User: Which surface does this antibody Fv cover on its target, a mobile element protein from Hyphomicrobiales?

Target: MPNEPDSDLGGAAQDETAYLESLIREDFERCHPGETLEDLKRRASFSREDRGLLRDWMAIAVSRAAAERAKRSDFNSAA

Starting design: VH: QVQLVQSGAEVKKPGASVKVSCKAFGYTFTSYYIHWVRQAPGQGLEWVGWINPNSGTTKYAQKFQGRVTMTRDTSISTAYMELSRLRSDDTAVYYCARGTGSPGSGFLGVWGQGTMVTVSS VL: DIQMTQSPSSVSASVGDRVTIACRASQDISTLLNWYQQRPGKAPQLLIYAANILASGVPSRFSGSGSGTDFTLTINSLQPEDFATYYCQQFYNPPLTFGGGTKLEIK

Computed backbone of the complex, before any changes:
């Protein structure tokens, strides 16, 4: 997402973000006992290092989302 | 430039202790865990433990529990690993590596150059 | 502890070849697996994280795949500088554990 706020992206961007977060939430929270993904998101608003950590985990989420779409495309083709 | 610089090679006798240092450059030292990983000559990588430089909290692999102590000095951005009661099979290169801001995320993206510790009888 | 098994332990190949290195975890580790390259006499360097995401500056001839227990590192069009030992490493649960390594020798 760009650093600039954009109110027109609220609903669609939130749905995409929530989906991406769902793909990594369990793994993140297992790797970080006693901490939620929401805790990291809160810290990322004022911590450069935590913003970097959030970015790394969201890259994992994006990769998983792409793999999911590829599986659905292959399944539909095979059917 | 993010960098970890380690102290020089050490030669020790069995029963002695060694303390290896790891100085961090180019980032906020207290924001990332420091891991220690060793490699015996011709062998693979073995995790020794981590330290949270912010709190000083540590975790050690079970085989090192009781012989290893990890510390840090935040005023000079330096982590330390001390291994006591040395044995010949502790001969290895000891690496420090920067992890992430949490103990469970083992993205070891920045490594020190390594410190050879030789334990000879 | 999660055991990581690499195969083969060594491989010889020619420049331009495609090389595949396998890593198996003793339990499901999701995609939480890294690959490292270690050139002779040097520290390891992160190559791929989270199974398939290339670290910054890593050439596109490297790729990773897998999830669960079976993972693969692939090098397309092998180059002379790829002579190194490759390690997988899980970060699903502590302690962090590494595979035994795969030594890649260039003919």
């Amino acid at each position: 997402m760009p650093n600039e706020p954009d109110s027109d992206l609220g609903g669609a961007a939130q749905d995409e973000t929530a989906y991406l977060e769902s793909l990594i939430r369990e793994d993140f929270e297992r790797c970080h006992p006693g901490e939620t993904l929401e805790d990291l998101k809160r810290r990322a608003s004022f911590s450069r290092e935590d913003r970097g950590l959030l970015r790394d985990w969201m890259a994992i989420a994006v990769s998983r989302a792409a793999a999911e779409r590829a599986k659905r495309s292959d399944f539909n083709s095979a059917a | 430039q993010v960098q970890l610089v380690q102290s020089g090679a050490e030669v020790k006798k069995p029963g002695a202790s060694v303390k290896v240092s790891c100085k961090a450059f180019g980032y906020t030292f207290t924001s990332y865990y420091i891991h220690w990983v060793r490699q015996a000559p011709g062998q693979g990588l073995e995790w020794v433990g981590w330290i949270n430089p912010n709190s000083g909290t540590t975790k050690y692999a079970q085989k090192f529990q009781g012989r290893v102590t990890m510390t840090r000095d935040t005023s000079i951005s330096t982590a330390y690993m001390e291994l006591s009661r040395l044995r010949s099979d502790d001969t290895a290169v000891y690496y420090c590596a920067r992890g992430t801001g949490s103990p469970g995320s083992g993205f070891l993206g920045v490594w020190g150059q390594g410190t050879m510790v030789t334990v000879s009888s | 502890d999660i055991q990581m098994t690499q195969s083969p332990s060594s491989v010889s190949a020619s420049v331009g070849d495609r090389v595949t290195i396998a890593c198996r975890a003793s339990q499901d580790i999701s995609t939480l697996l890294n690959w490292y390259q270690q050139r002779p006499g040097k520290a390891p360097q992160l190559l791929i994280y989270a199974a398939n995401i290339l670290a910054s500056g890593v050439p596109s001839r490297f790729s990773g795949s897998g999830s669960g227990t079976d993972f693969t590192l692939t090098i397309n069009s092998l180059q002379p500088e790829d002579f190194a030992t490759y390690y997988c490493q899980q970060f699903y649960n502590p302690p962090l554990t590494f595979g035994g390594g795969t030594k890649l020798e260039i003919k």

Advisor: It covers a mostly helical patch, where hydrophobic L53, W57 and I60 lie among charged D27, R30, E49, D56 and R64. Binder residues carry VH or VL, and numbering is sequential along each chain. All structures and binding effects here are computed by a model rather than measured.

User: What does VH F107->H/VL N52->Y do?

Advisor: VH F107 rests against D56, and VL N52 hydrogen-bonds to S63. Predicted binding is reduced relative to the reference, the best design so far. The variant has no reliable pose, so the cause is unclear.

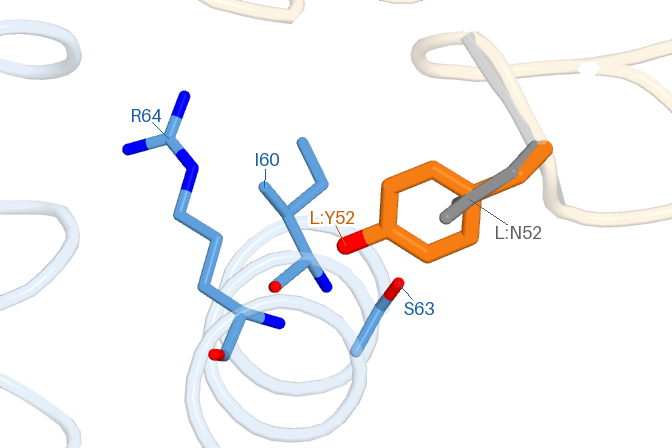
VL N52->Y overlaid on the reference pose near I60, S63 and R64, with the old side chain gray, the new orange and target residues blue. Throughout, dashed lines are the polar contacts of just the one model drawn; the text counts only contacts that most of the models share.

User: And VH S31->H/VL Y92->F?

Advisor: The serine contacts E49 and the tyrosine R30. Predicted binding is essentially unchanged, and the reference stays. The histidine grazes S47 and D50, the phenylalanine brushes D27 and R30, and VL F91 gains contact with C31, perhaps compensating.

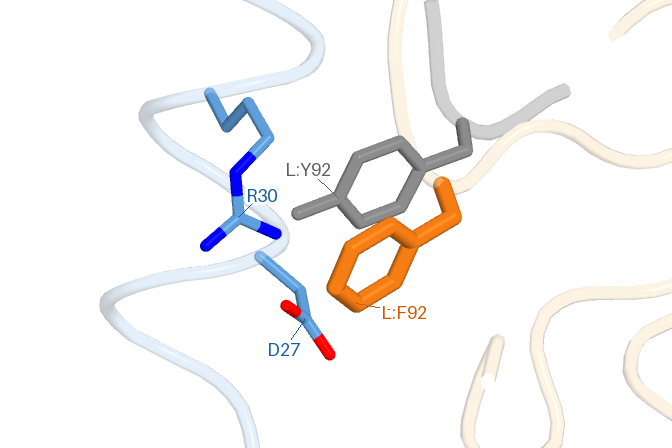
VL Y92->F beside target D27 and R30.

User: What about VH G104->Y/VL T31->I?

Advisor: The glycine has no steady partner, while the threonine hydrogen-bonds to R64. The predicted effect is negative. Placement is uncertain, though an isoleucine side chain cannot make that bond.

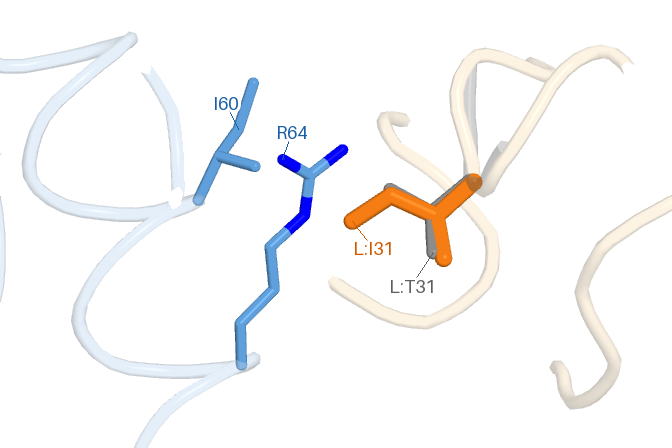
VL T31->I overlaid near target I60 and R64.

User: How does VL L32->I/A50->Y fare?

Advisor: The leucine lies against D27 and W57, the alanine against I60. The pair is expected to reduce affinity. No dependable structure emerges, but tyrosine may crowd a space suited to alanine.

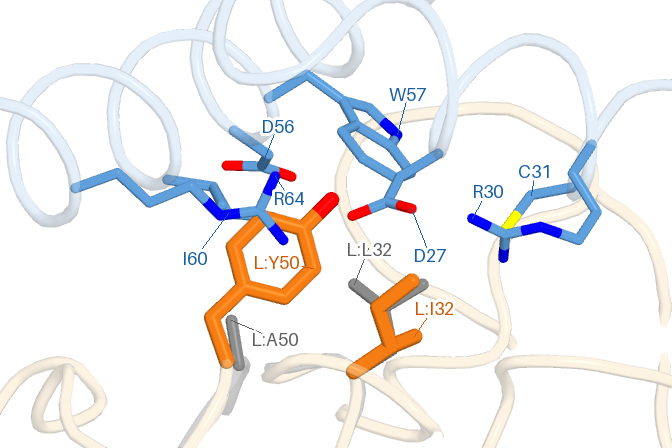
VL L32->I/A50->Y overlaid near target D27, W57 and I60.

User: And VL F91->H alone?

Advisor: This CDR-L3 phenylalanine leans on W57. Predicted binding is reduced. The new geometry is uncertain, but a smaller, more polar ring probably suits this hydrophobic spot less well.

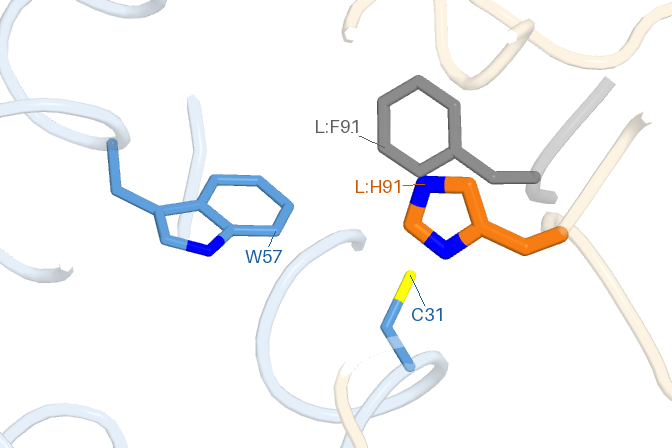
VL F91->H beside target C31 and W57.

User: What happens with VL L32->A/Y92->Q?

Advisor: The leucine touches D27 and W57, the tyrosine R30. The predicted effect is negative. Both replacements remove nonpolar surface, a plausible cause, although the model cannot place the variant reliably.

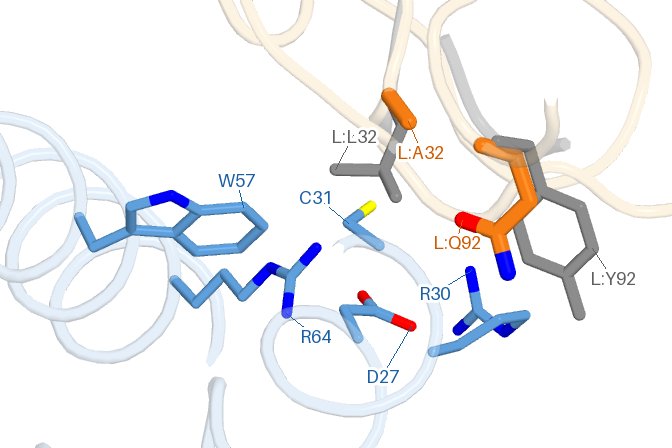
VL L32->A/Y92->Q overlaid near target D27, R30 and W57.

User: What about VH P103->S?

Advisor: This CDR-H3 proline makes no consistent target contact. Replacing it is expected to enhance affinity, and the variant becomes the reference. The serine hydrogen-bonds to H32 and contacts L53, while VH S102 gains a hydrogen bond to D50. A hydroxyl and a freer backbone probably help the loop settle against the target.

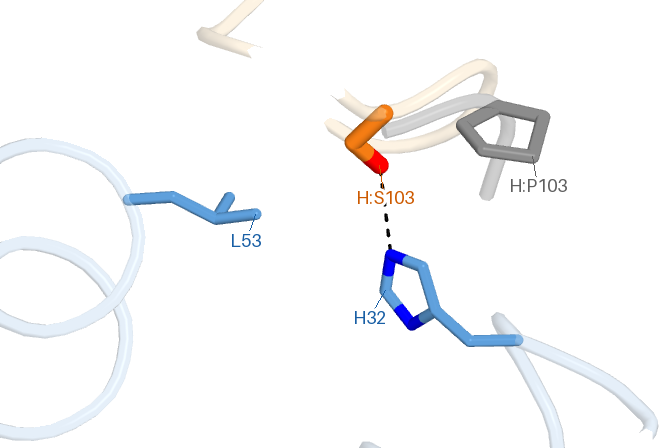
VH P103->S near target H32 and L53, with the old binder overlaid on the new pose.

User: And VL F91->W/Y92->S?

Advisor: The phenylalanine contacts W57, and the tyrosine now both touches and hydrogen-bonds to R30. Predicted binding is improved, so both replacements carry forward. Tryptophan spans C31, W57 and I60, while serine bonds to R30 through backbone and side chain. The larger ring plausibly fills the hydrophobic patch better, though this trial isolates neither change.

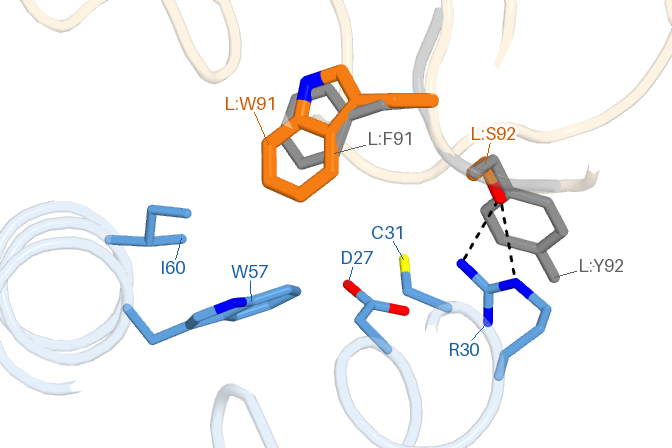
VL F91->W/Y92->S beside target R30, C31, W57 and I60.

User: What does VL T31->D/A50->R do?

Advisor: The threonine hydrogen-bonds to R64, and the alanine sits against I60. The predicted effect is strongly negative, with no trustworthy pose. Aspartate could in principle pair with R64, but a long, charged arginine may fit poorly against I60.

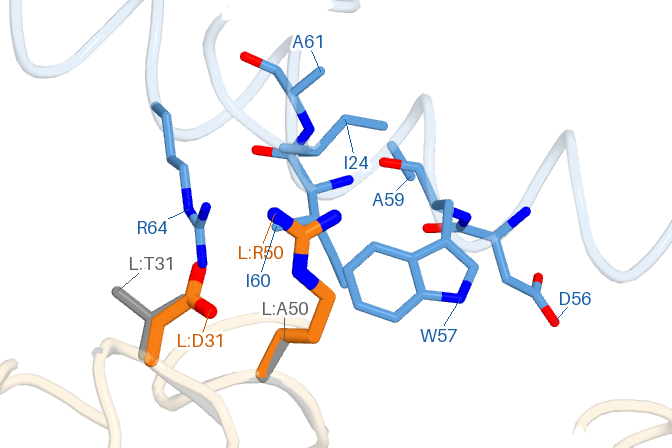
VL T31->D/A50->R overlaid near target D56, I60 and R64.

User: How about VL I53->L/S92->W?

Advisor: The CDR-L2 isoleucine covers A59 and I60, and the serine hydrogen-bonds to R30. This pair is expected to enhance affinity and joins the reference. Leucine keeps the same partners, while tryptophan retains the backbone bond and lies against R30. Aromatic rings often suit arginine, although a better leucine fit could also contribute.

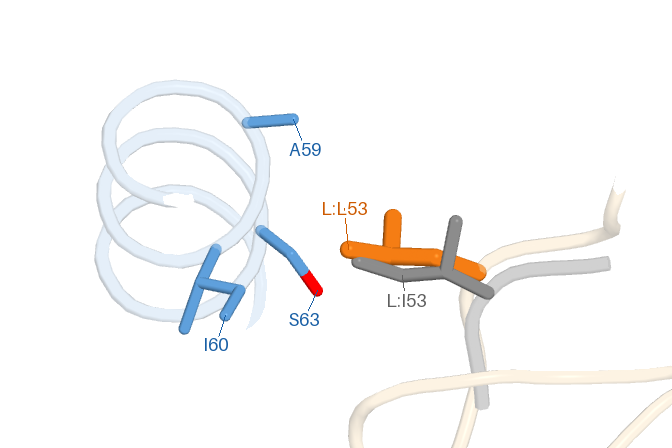
VL I53->L beside target A59, I60 and S63.

User: And VL S30->W/W92->D?

Advisor: The CDR-L1 serine hydrogen-bonds to D27 and R64, and the tryptophan holds R30. Predicted binding is greatly reduced. The pose is unresolved, but losing either the small polar partner or the ring could matter.

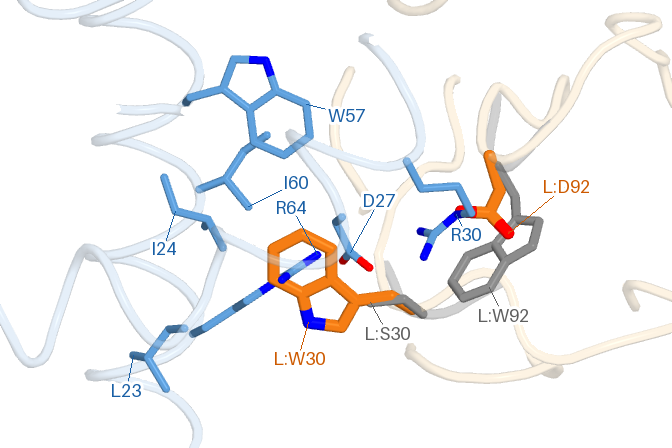
VL S30->W/W92->D overlaid near target D27, R30 and R64.

User: What about VL W92->E by itself?

Advisor: The tryptophan meets R30 with both ring and backbone. Affinity is expected to fall sharply. No reliable pose shows why, but lost packing or repulsion from nearby D27 may outweigh any attraction to R30.

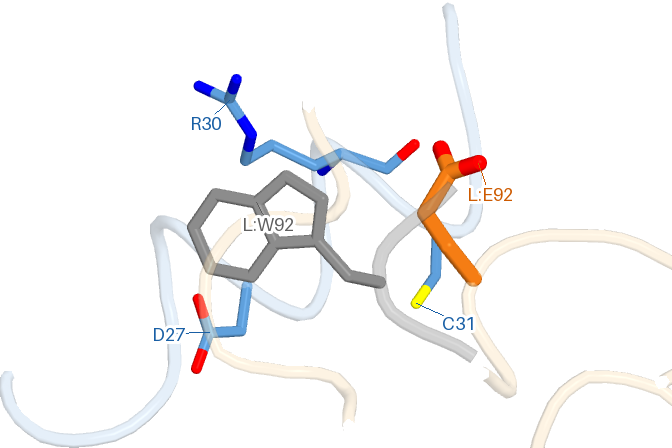
VL W92->E beside target D27, R30 and C31.

User: How does VH F107->S/VL Y49->N fare?

Advisor: The phenylalanine rests on D56, while the framework tyrosine skims D56 and A59. The predicted effect is large and negative. Neither new residue keeps a steady contact, and VH S105 loses its contact with C31. The shorter side chains probably cannot reach the helix.

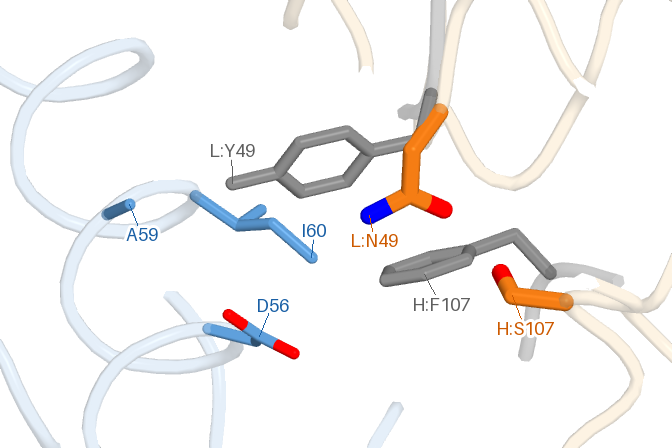
VH F107->S/VL Y49->N beside target D56, A59 and I60.

User: And VL W91->I/W92->E?

Advisor: VL W91 covers C31, W57 and I60, and VL W92 engages R30. Predicted binding is much reduced, with placement uncertain. The glutamate alone is already very costly, so the isoleucine's share is unknown.

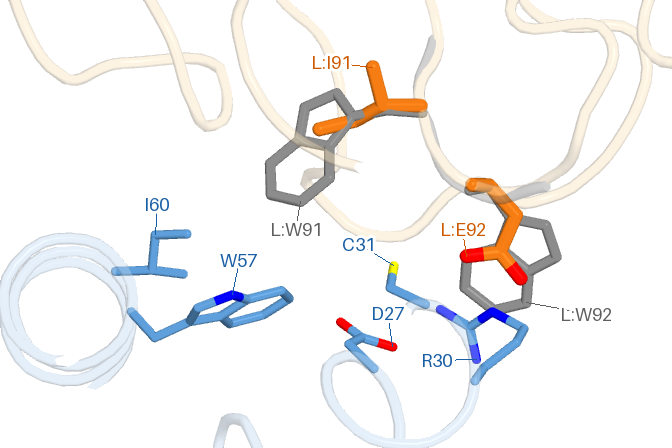
VL W91->I/W92->E overlaid near target R30, C31, W57 and I60.

User: What happens with VH S102->H/VL W92->Y?

Advisor: The serine hydrogen-bonds to R43 and D50, and the tryptophan lies on R30. The predicted effect is positive, making this the reference. Histidine only brushes H32 and D50, tyrosine contacts and hydrogen-bonds to R30, and VH S103 gains a bond to the C31 backbone. These bonds may outweigh those lost, but the credit cannot be divided.

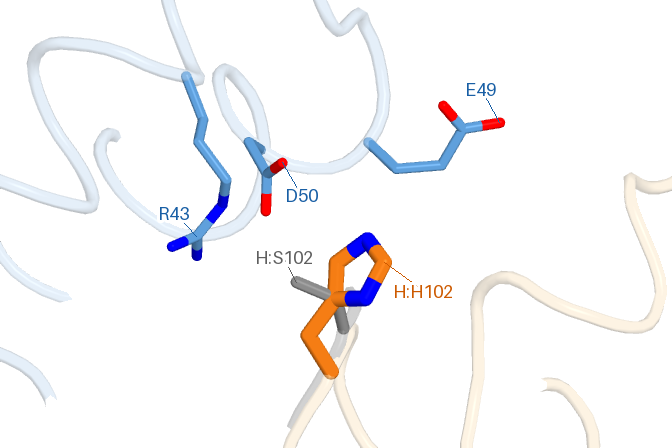
VH S102->H beside target R43, E49 and D50.

User: What about VL Y49->K/W91->L?

Advisor: The tyrosine lightly touches D56 and A59, and the tryptophan spans C31, W57 and I60. Together the replacements are expected to reduce affinity. Lysine forms a salt bridge with D56, but leucine reaches only C31. VH contacts around E49 rearrange, and VH S103 loses its bond to C31. Lost hydrophobic coverage may outweigh the new charge pairing.

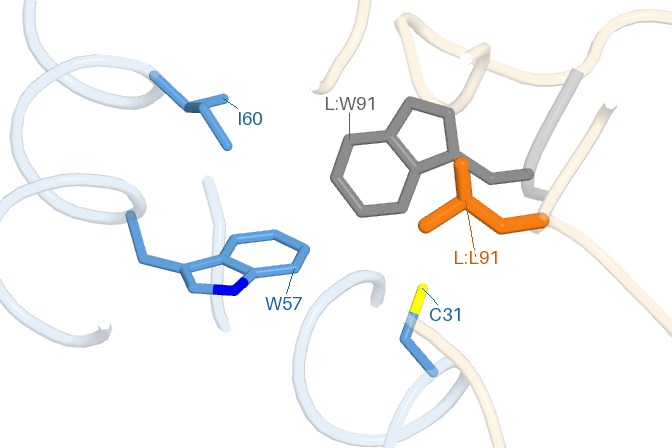
VL W91->L beside target C31, W57 and I60.

User: And VH T100->H/VL W91->F?

Advisor: The threonine grazes L53, and the tryptophan covers C31, W57 and I60. Predicted binding is sharply reduced. Histidine contacts L53 and hydrogen-bonds to D56, and VH H102 engages R43 and D50. However, phenylalanine misses I60, VH S103 and S105 lose their holds on C31, and VL Y92 loses its bond to R30. Either replacement may shift the interface unfavorably.

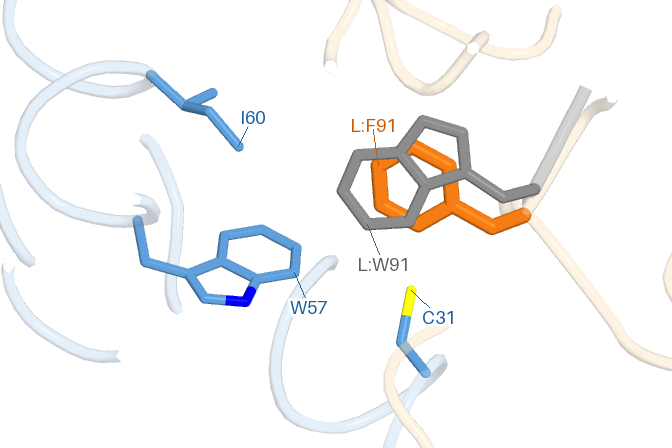
VL W91->F beside target C31, W57 and I60.

User: Which design is best overall?

Advisor: It is the one carrying VH S102->H/P103->S and VL I53->L/F91->W, with VL 92 back at tyrosine. Its predicted binding is far better than the start's, and its interface is modelled with confidence.

Final design: VH: QVQLVQSGAEVKKPGASVKVSCKAFGYTFTSYYIHWVRQAPGQGLEWVGWINPNSGTTKYAQKFQGRVTMTRDTSISTAYMELSRLRSDDTAVYYCARGTGHSGSGFLGVWGQGTMVTVSS VL: DIQMTQSPSSVSASVGDRVTIACRASQDISTLLNWYQQRPGKAPQLLIYAANLLASGVPSRFSGSGSGTDFTLTINSLQPEDFATYYCQQWYNPPLTFGGGTKLEIK

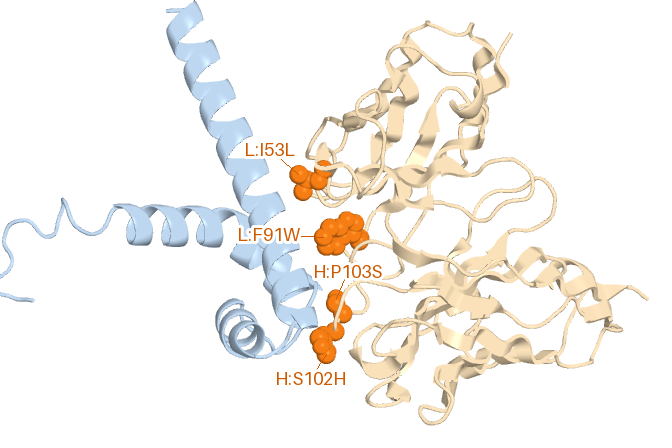
The final complex, with the target pale blue, the binder pale orange and side chains differing from the start as orange spheres.

User: What does this target want from a binder?

Advisor: The predictions favor tryptophan at VL 91 across C31, W57 and I60, an aromatic ring at VL 92 against R30, and serine at VH 103 bonding near C31 and H32. The best design also keeps small polar side chains at VL 30, 31 and 52 for D27, R64 and S63, and nonpolar ones at VL 32, 50 and 53. VH F107 covers D56, while VH T28, S31 and Y32 surround E49.

They disfavor acids at VL 92 and histidine at VL 91. On the weaker evidence of paired replacements, they also disfavor other smaller residues at VL 91, bulk at VL 30 or 50, and giving up VH F107.